Client: A glutamate on one helix of AmsI, a probable low molecular weight protein-tyrosine-phosphatase from Erwinia amylovora, meets my antibody Fv through both its backbone and its charge.

The target is: MINSILVVCIGNICRSPTGERLLKAALPERKIASAGLKAMVGGSADETASIVANEHGVSLQDHVAQQLTADMCRDSDLILVMEKKHIDLVCRINPSVRGKTMLFGHWINQQEIADPYKKSRDAFEAVYGVLENAAQKWVNALSR

The starting Fv is: VH: QVQLQESGPGLVKPSETLSLTCTVSGFSINSGASHWVRQAPGKGLEWLGVIRSDGSTSYNTPFTSRLTISVDTSKNQFSLKLSSVTAADTAVYYCARRTAFFSWHWGQGTLVTVSS VL: EIVLTQSPDFQSVTPKEKVTITCRASQSVSYVLHWYQQKPDQSPKLLIKHADTLESGIPSRFSGSGSGTDFTLTINSLEAEDAATYYCQQDYISPMTFGQGTKLEIK

The predicted pose of the binder on its target:
Amino acid sequence: MINSILVVCIGNICRSPTGERLLKAALPERKIASAGLKAMVGGSADETASIVANEHGVSLQDHVAQQLTADMCRDSDLILVMEKKHIDLVCRINPSVRGKTMLFGHWINQQEIADPYKKSRDAFEAVYGVLENAAQKWVNALSR
Amino acid sequence: QVQLQESGPGLVKPSETLSLTCTVSGFSINSGASHWVRQAPGKGLEWLGVIRSDGSTSYNTPFTSRLTISVDTSKNQFSLKLSSVTAADTAVYYCARRTAFFSWHWGQGTLVTVSS
Amino acid sequence: EIVLTQSPDFQSVTPKEKVTITCRASQSVSYVLHWYQQKPDQSPKLLIKHADTLESGIPSRFSGSGSGTDFTLTINSLEAEDAATYYCQQDYISPMTFGQGTKLEIK
């Protein structure tokens, strides 16, 4: 049984806060958090990411960006990353977690989820749609 | 639980403004996005536009000069105004909203006839 | 904007047959593609969301598949009540767009 999930992107302000809150909305009984490989530590979620998520009924309010640590990796049952190269970066922080580190887009044909940071609102909307679809597939898989 | 109800005149004269209101219950319009879609008799679905929670709008290209979508948060309503109507604007008009994980809520639709 | 082209426009079918409807997007929409059924004088009814996820309450004879630009709605063992018009829809990139529709009639 997967009880704890860690969602990881680079800055922990655009993609991973959205992925975290999508999974929390559907799996409120599970421990779900997010962190960044190069986090904007202490920062709130990106303003455009927050607006787009809110349009779809998902709040990023009170998000505080945090740096991924080896202990976070150890303590999580599942680690979800946005891009294939992020798997190697997570493993540099904790070499023992490759077997529980997967793409957030695993169930949508291993689709990588591009970084919308500093791009157009349309880019943020497209990324939200991919995150939402991927999250739905994870919820289905984790609910048997 | 979420319900949408279109209201407004069913008959509009050519060259006048078509005006409809969608009343939302069971969910706040302060979040999410509010859409209008129409369907001419015997034709397909045509997206008209959206108003977002931050007040921004996007309109389908043929309607950019004639369409205004607005929100009244105190009444939990959003509205459509389509100016300079012709018989080609006769259609069933639907309001629609979505919630997370692509849950859509549609109104029942209201027929608006453009005729003298 | 993203254009969705359905095929066929119209199909006359016999009950119990397998029916396949396709939707082609002018550019990738990933898996953010949905299918609706609309019967005369009714609002559209969501059947399939996110390319292949069956909406609650929809009979299992309906299924969806595809990703990127090419999508398929399948009705296994058509029933008389399935006579309707079917639309694909994307909201991957604003503006939201619909396919032109596929009308199914029962012979």
């Amino acid at each position: 049984m997967i009880n704890s999930i860690l969602v990881v992107c680079i800055g922990n302000i655009c993609r991973s806060p959205t992925g975290e809150r999508l999974l929390k909305a559907a799996l409120p009984e599970r421990k779900i958090a997010s962190a960044g490989l190069k986090a904007m530590v202490g920062g709130s979620a990106d303003e455009t990411a927050s607006i787009v998520a809110n349009e779809h009924g998902v709040s990023l309010q009170d998000h505080v960006a945090q740096q991924l640590t080896a202990d976070m990796c150890r303590d999580s049952d599942l680690i979800l990353v946005m891009e294939k190269k992020h798997i190697d970066l997570v493993c540099r922080i904790n070499p023992s977690v490759r077997g529980k580190t997967m793409l957030f887009g695993h169930w949508i044909n291993q689709q990588e989820i591009a970084d919308p940071y500093k791009k157009s609102r349309d880019a943020f909307e497209a990324v939200y749609g991919v995150l939402e679809n991927a999250a739905q597939k994870w919820v289905n898989a984790l609910s048997r | 639980q979420v319900q949408l109800q279109e209201s407004g005149p069913g008959l509009v004269k050519p060259s006048e403004t078509l005006s409809l209101t969608c009343t939302v219950s069971g969910f706040s319009i302060n979040s999410g996005a509010s859409h209008w879609v129409r369907q001419a008799p015997g034709k397909g679905l045509e997206w008209l536009g959206v108003i977002r929670s931050d007040g921004s709008t996007s309109y389908n290209t043929p309607f950019t000069s004639r369409l205004t979508i607005s929100v009244d948060t105190s009444k939990n309503q959003f509205s459509l105004k389509l100016s300079s109507v012709t018989a080609a604007d006769t259609a069933v008009y639907y309001c629609a909203r979505r919630t997370a994980f692509f849950s859509w809520h549609w109104g029942q639709g209201t027929l608006v006839t453009v005729s003298s | 904007e993203i254009v969705l082209t359905q095929s066929p426009d119209f199909q006359s079918v016999t009950p119990k047959e397998k029916v396949t409807i396709t939707c082609r997007a002018s550019q990738s929409v990933s898996y953010v593609l949905h299918w609706y059924q609309q019967k005369p004088d009714q609002s559209p009814k969501l059947l399939i969301k996110h390319a292949d996820t069956l909406e609650s309450g929809i009979p299992s004879r309906f299924s969806g598949s595809g990703s990127g630009t090419d999508f398929t709605l399948t009705i296994n063992s058509l029933e008389a009540e399935d006579a309707a018009t079917y639309y694909c829809q994307q909201d991957y990139i604003s503006p939201m767009t619909f396919g032109q529709g596929t009308k199914l009639e029962i012979k």

Consultant: That is target E55. Numbering is sequential along each chain, with HC and LC marking the antibody's heavy and light chains. Every structure and binding outcome here is computed, and none is measured.

Client: LC Y31 rests against target I108, while LC I93 has no steady partner. Is binding better after LC Y31Q/I93L, or not?

Consultant: Better, the prediction says, so this becomes the baseline. LC Q31 hydrogen-bonds to target N133, and LC L93 lies against target D122. Contacts shift elsewhere too, and neither swap can take the credit alone.

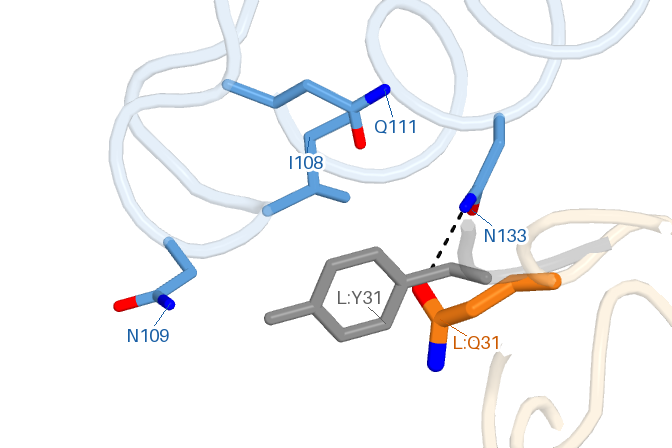
LC Y31Q near target I108, Q111 and N133, with the old side chain gray, the new one orange and target residues blue. These views use one predicted model apiece and draw its polar contacts as dashes; the text counts only contacts that most of the models share.

Client: HC A33 sits against target E55. What does HC A33N do to the strength of the complex?

Consultant: It weakens the modelled complex greatly. The asparagine bonds to E55's backbone, but HC R52 loses target I51 and HC V50 loses E55. The larger side chain probably disturbs its neighbours' fit.

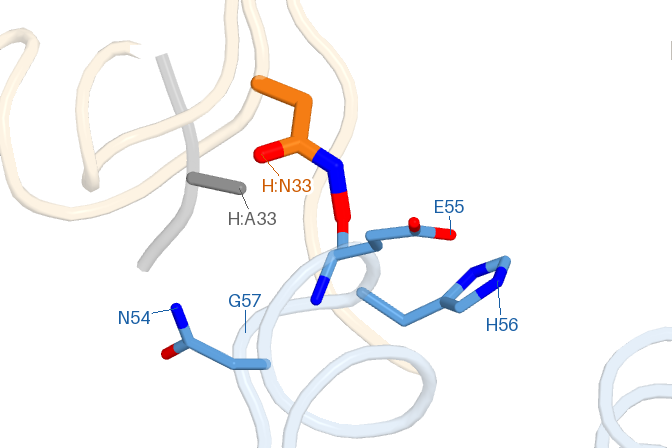
HC A33N beside target N54, E55 and H56.

Client: HC S53 hydrogen-bonds to target N54. Is HC S53N bad news for binding?

Consultant: No, it's predicted to be slightly good news, and it joins the baseline. The asparagine only grazes N54, so the contacts don't explain the gain.

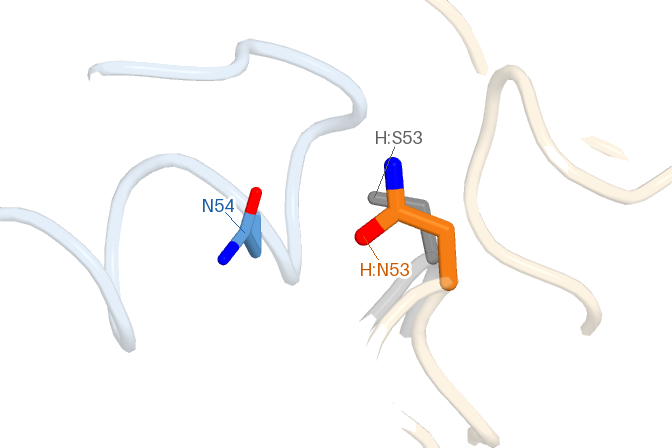
HC S53N beside target N54.

Client: HC F101 nestles among target L22, A26, A135 and Q136. HC F101Y: good idea or bad?

Consultant: Neither, really. Predicted binding holds steady, and phenylalanine stays. Tyrosine keeps that packing and adds a hydrogen bond to L22's backbone, which may only repay the cost of taking its hydroxyl out of water.

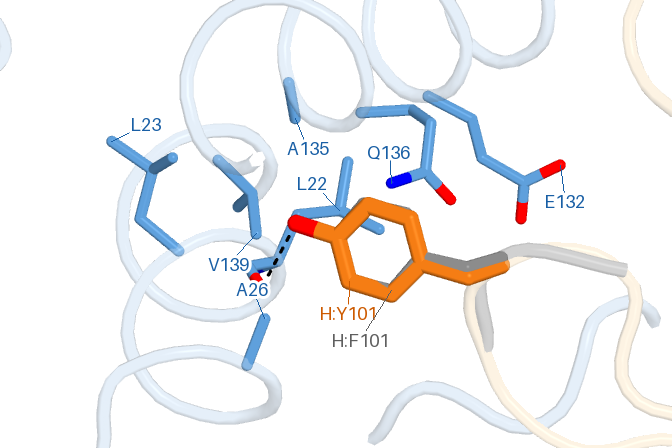
HC F101Y among target L22, A26, A135 and Q136.

Client: HC V50 just brushes target E55. Is binding better after HC V50T?

Consultant: Not better; essentially unchanged in the model, so the baseline stands. Threonine finds no steady target contact, perhaps because it reaches no farther than valine.

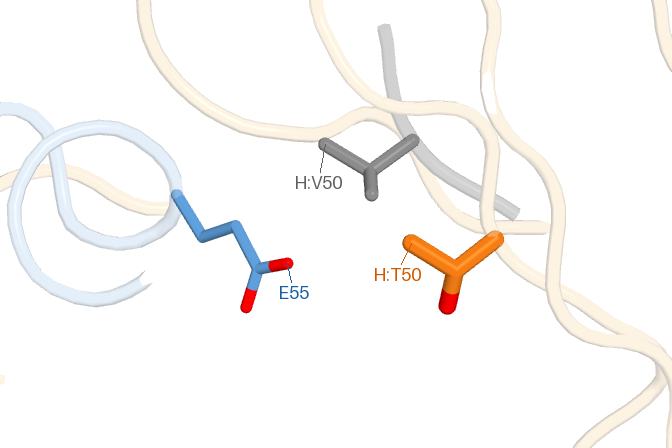
HC V50T near target E55.

Client: And what does HC V50H, at that same glancing contact, do to the complex?

Consultant: It's predicted to strengthen it, and is carried forward. Histidine also only skims target E55, but HC G32 and HC N53 gain hydrogen bonds to target N54. Those appear with threonine too, so they don't explain the improvement.

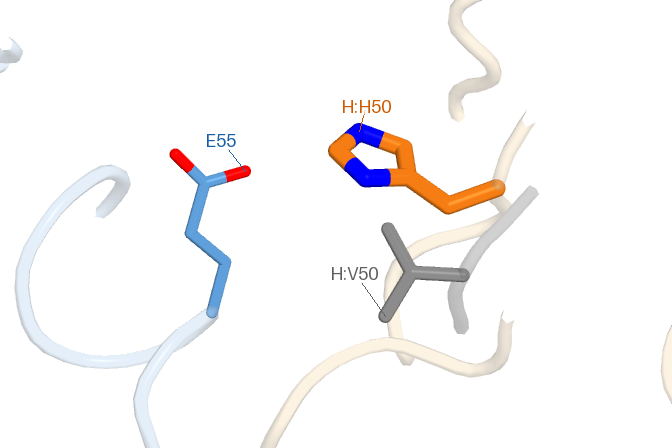
HC V50H near target E55.

Client: HC R98 leans on target H56 and hydrogen-bonds to it. Is HC R98E bad news?

Consultant: Yes, predicted binding falls, and arginine stays. Glutamate keeps a bond to H56 but loses the packing, and bonds to target N54 and Q111 disappear elsewhere. A negative charge probably sits poorly near target E55 and E132.

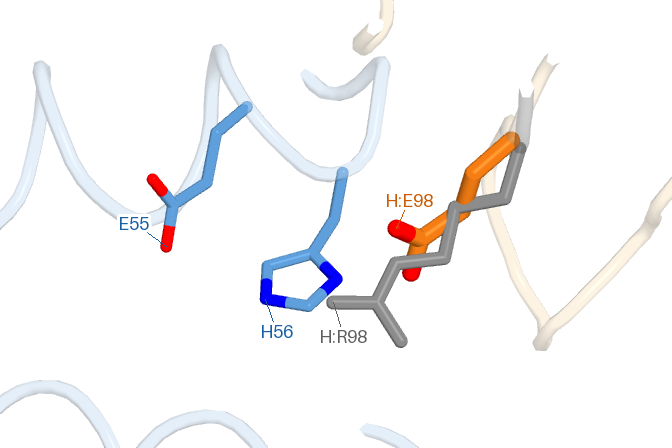
HC R98E beside target E55 and H56.

Client: HC F102 hardly reaches target E132. Is HC F102Y a good idea or a bad one?

Consultant: A good idea: computed affinity rises, and the baseline takes it. Tyrosine's contact with E132 is just as faint. A hydroxyl may suit these polar surroundings, but no new contact accounts for the gain.

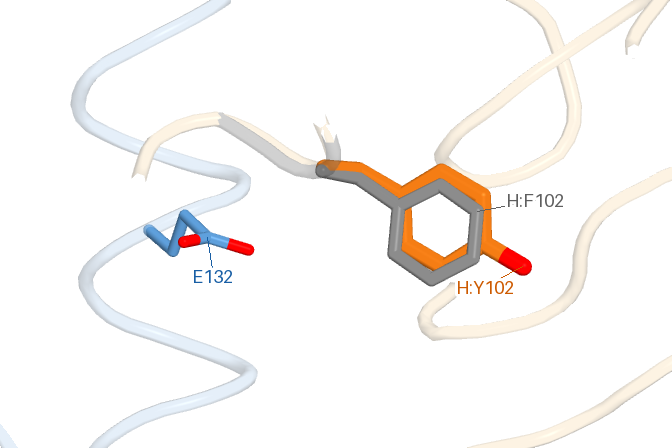
HC F102Y near target E132.

Client: LC Y92 lies against target A126. Is binding better with LC Y92F, or not?

Consultant: It's predicted to be about the same, so tyrosine remains. Phenylalanine covers A126 too, suggesting that the ring matters more than the hydroxyl.

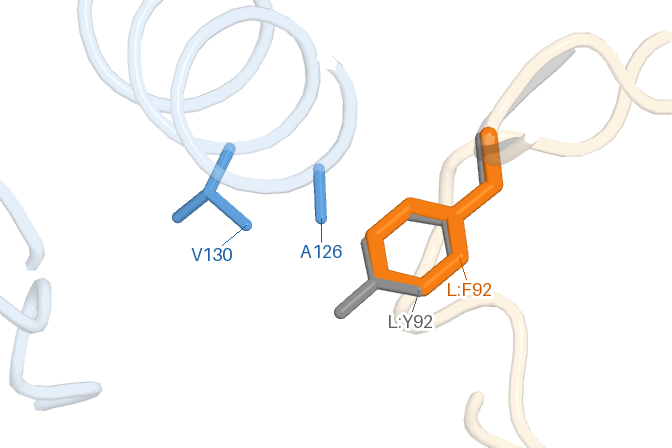
LC Y92F beside target A126 and V130.

Client: HC R98 now touches target H56 and forms a salt bridge with target E132, while LC Y92 covers target A126. What does HC R98H/LC Y92T do to the complex?

Consultant: It weakens it sharply in the prediction, and the design is dropped. Histidine holds H56 without the salt bridge, and threonine scarcely reaches target E125 and A126. Losing the charge, the ring or both could be responsible.

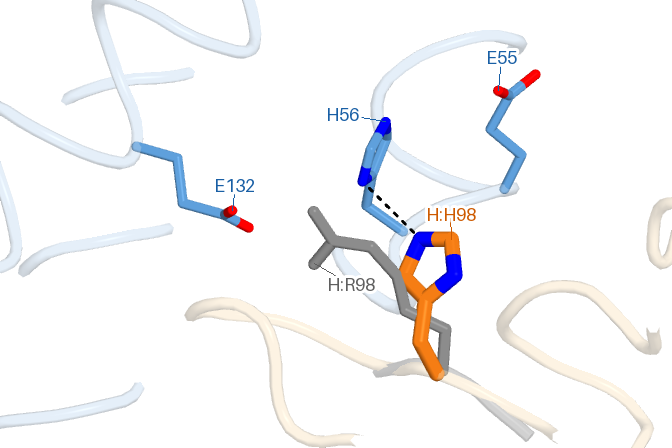
HC R98H among target E55, H56 and E132.

Client: HC A100 bonds to target H56, backbone to backbone. Is HC A100E bad news?

Consultant: No, neither good nor bad by the prediction, so alanine stays. Glutamate keeps that bond and adds packing against target A25 and V58. Placing a charge beside those nonpolar residues may cancel the benefit.

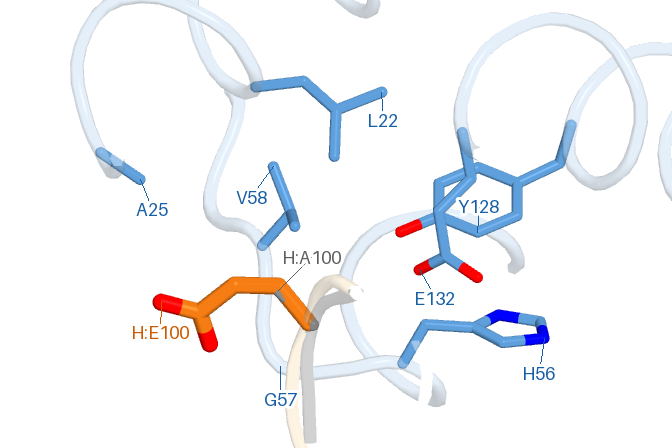
HC A100E near target A25, H56 and V58.

Client: With that backbone bond in place and LC L93 against target D122, is HC A100Y/LC L93D a good idea or bad?

Consultant: A bad idea; modelled binding drops, and neither swap is kept. Tyrosine retains the bond and reaches target A25 and V58, while aspartate only grazes target D122 and A126. Repulsion from D122 is plausible, but the tyrosine's bulk could also contribute.

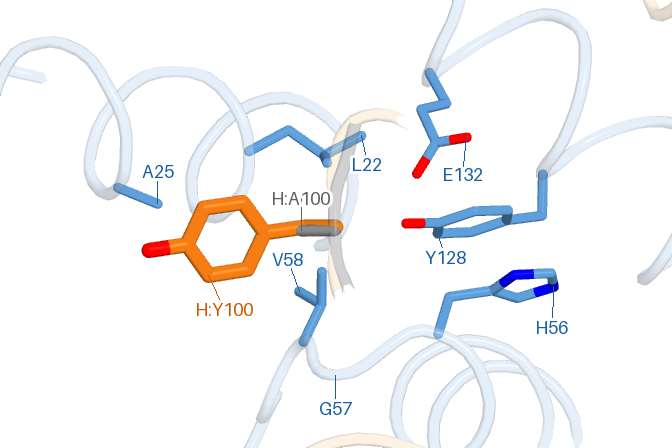
HC A100Y near target A25, H56 and V58.

Client: HC R98 pairs with target E132, and both it and HC A100 contact target H56. Is binding better after HC R98K/A100P?

Consultant: Not better; the predicted strength is similar, and the baseline stands. Lysine bonds to H56 but lacks the salt bridge. Proline, having no amide hydrogen, loses the backbone bond yet fits against target H56, G57 and V58. Gains and losses may balance.

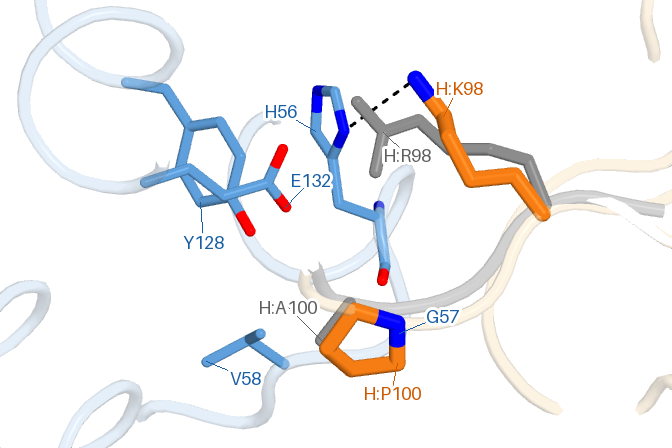
HC R98K/A100P near target H56, G57, V58 and E132.

Client: HC N53 now hydrogen-bonds to target N54. What does going back, with HC N53S, do to the complex?

Consultant: Nothing notable in the model, so asparagine remains. Serine bonds to N54 as well, which suggests that asparagine's earlier edge is marginal or depends on its neighbours.

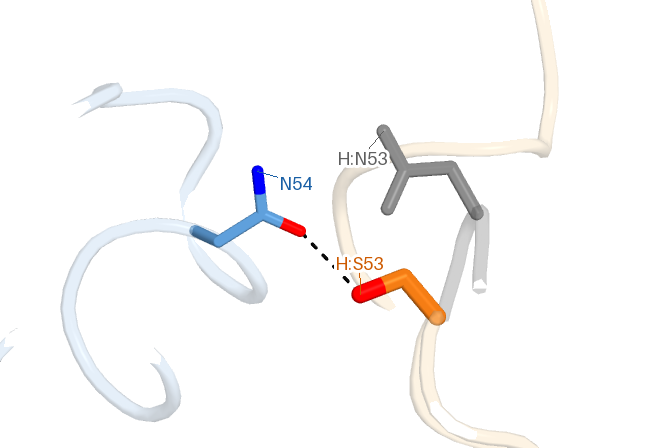
HC N53S beside target N54.

Client: HC A33 touches target E55 and shares a backbone bond with it. Is HC A33Y bad news?

Consultant: Yes, binding is expected to weaken, and alanine stays. Tyrosine keeps both contacts and adds a hydrogen bond to E55, but HC N53 loses its bond to target N54. As with HC A33N, extra bulk seems to unsettle nearby contacts.

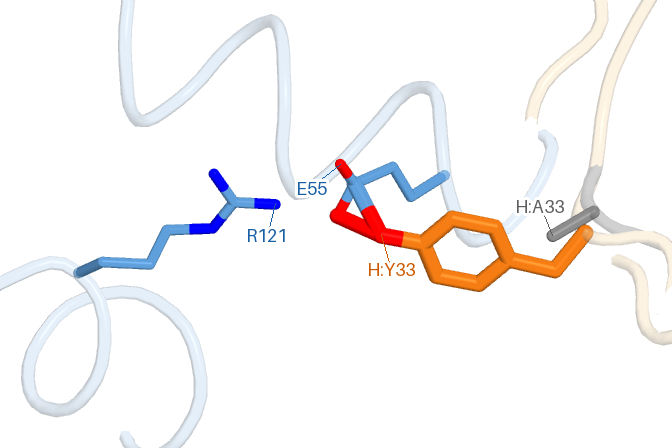
HC A33Y near target E55 and R121.

Client: HC R52 forms a salt bridge with target E55 but lies near the positive target R121. HC R52H: good idea or bad?

Consultant: Neither; computed binding holds steady, and arginine is retained. Histidine rests against target N54 and E55. Relief from the repulsion may offset the lost salt bridge.

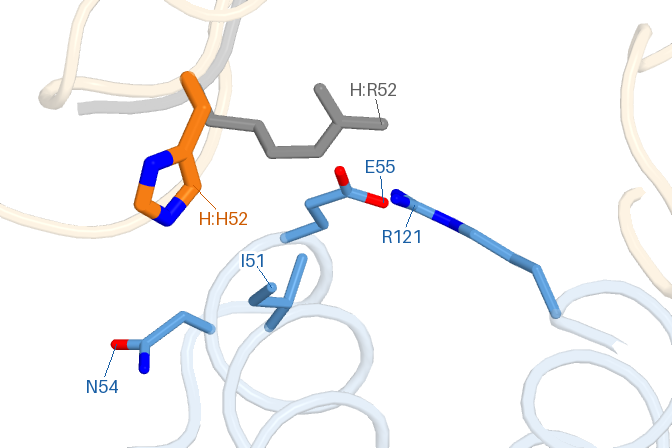
HC R52H among target N54, E55 and R121.

Client: Which design comes out best overall?

Consultant: The one with HC V50H/S53N/F102Y and LC Y31Q/I93L. It's predicted to bind far better than the start, with a confidently modelled interface.

Its sequence is: VH: QVQLQESGPGLVKPSETLSLTCTVSGFSINSGASHWVRQAPGKGLEWLGHIRNDGSTSYNTPFTSRLTISVDTSKNQFSLKLSSVTAADTAVYYCARRTAFYSWHWGQGTLVTVSS VL: EIVLTQSPDFQSVTPKEKVTITCRASQSVSQVLHWYQQKPDQSPKLLIKHADTLESGIPSRFSGSGSGTDFTLTINSLEAEDAATYYCQQDYLSPMTFGQGTKLEIK

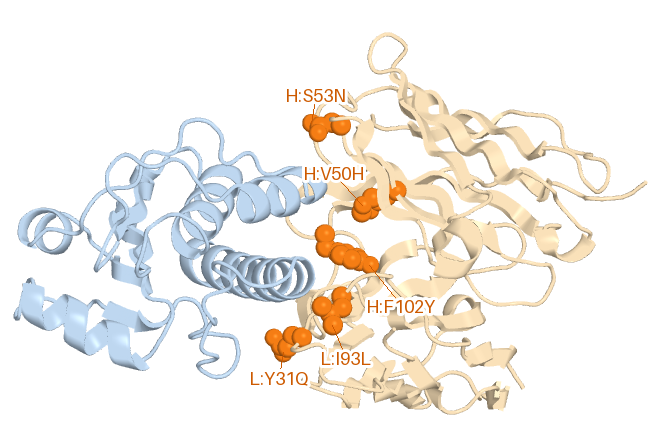
The whole final complex, with the target pale blue, the binder pale orange and side chains that differ from the start as orange spheres.

Client: So what does this target want from a binder?

Consultant: Along target N54 to H56, the predictions favor a small HC A33, a hydrogen-bonding asparagine or serine at HC 53, and a positive side chain at HC 98, near target E132. HC 52 can meet target E55 with arginine or histidine. They also favor HC H50 and HC Y102, for reasons the contacts leave open.

An aromatic ring suits HC 101, against target L22, A26 and A135, and probably LC 92, over target A126. LC Q31 and LC L93 are favored as a pair.

The predictions argue against enlarging HC 33, putting an acid at HC 98, and the combinations HC R98H/LC Y92T and HC A100Y/LC L93D. An added hydrogen bond alone is no reason to expect tighter binding.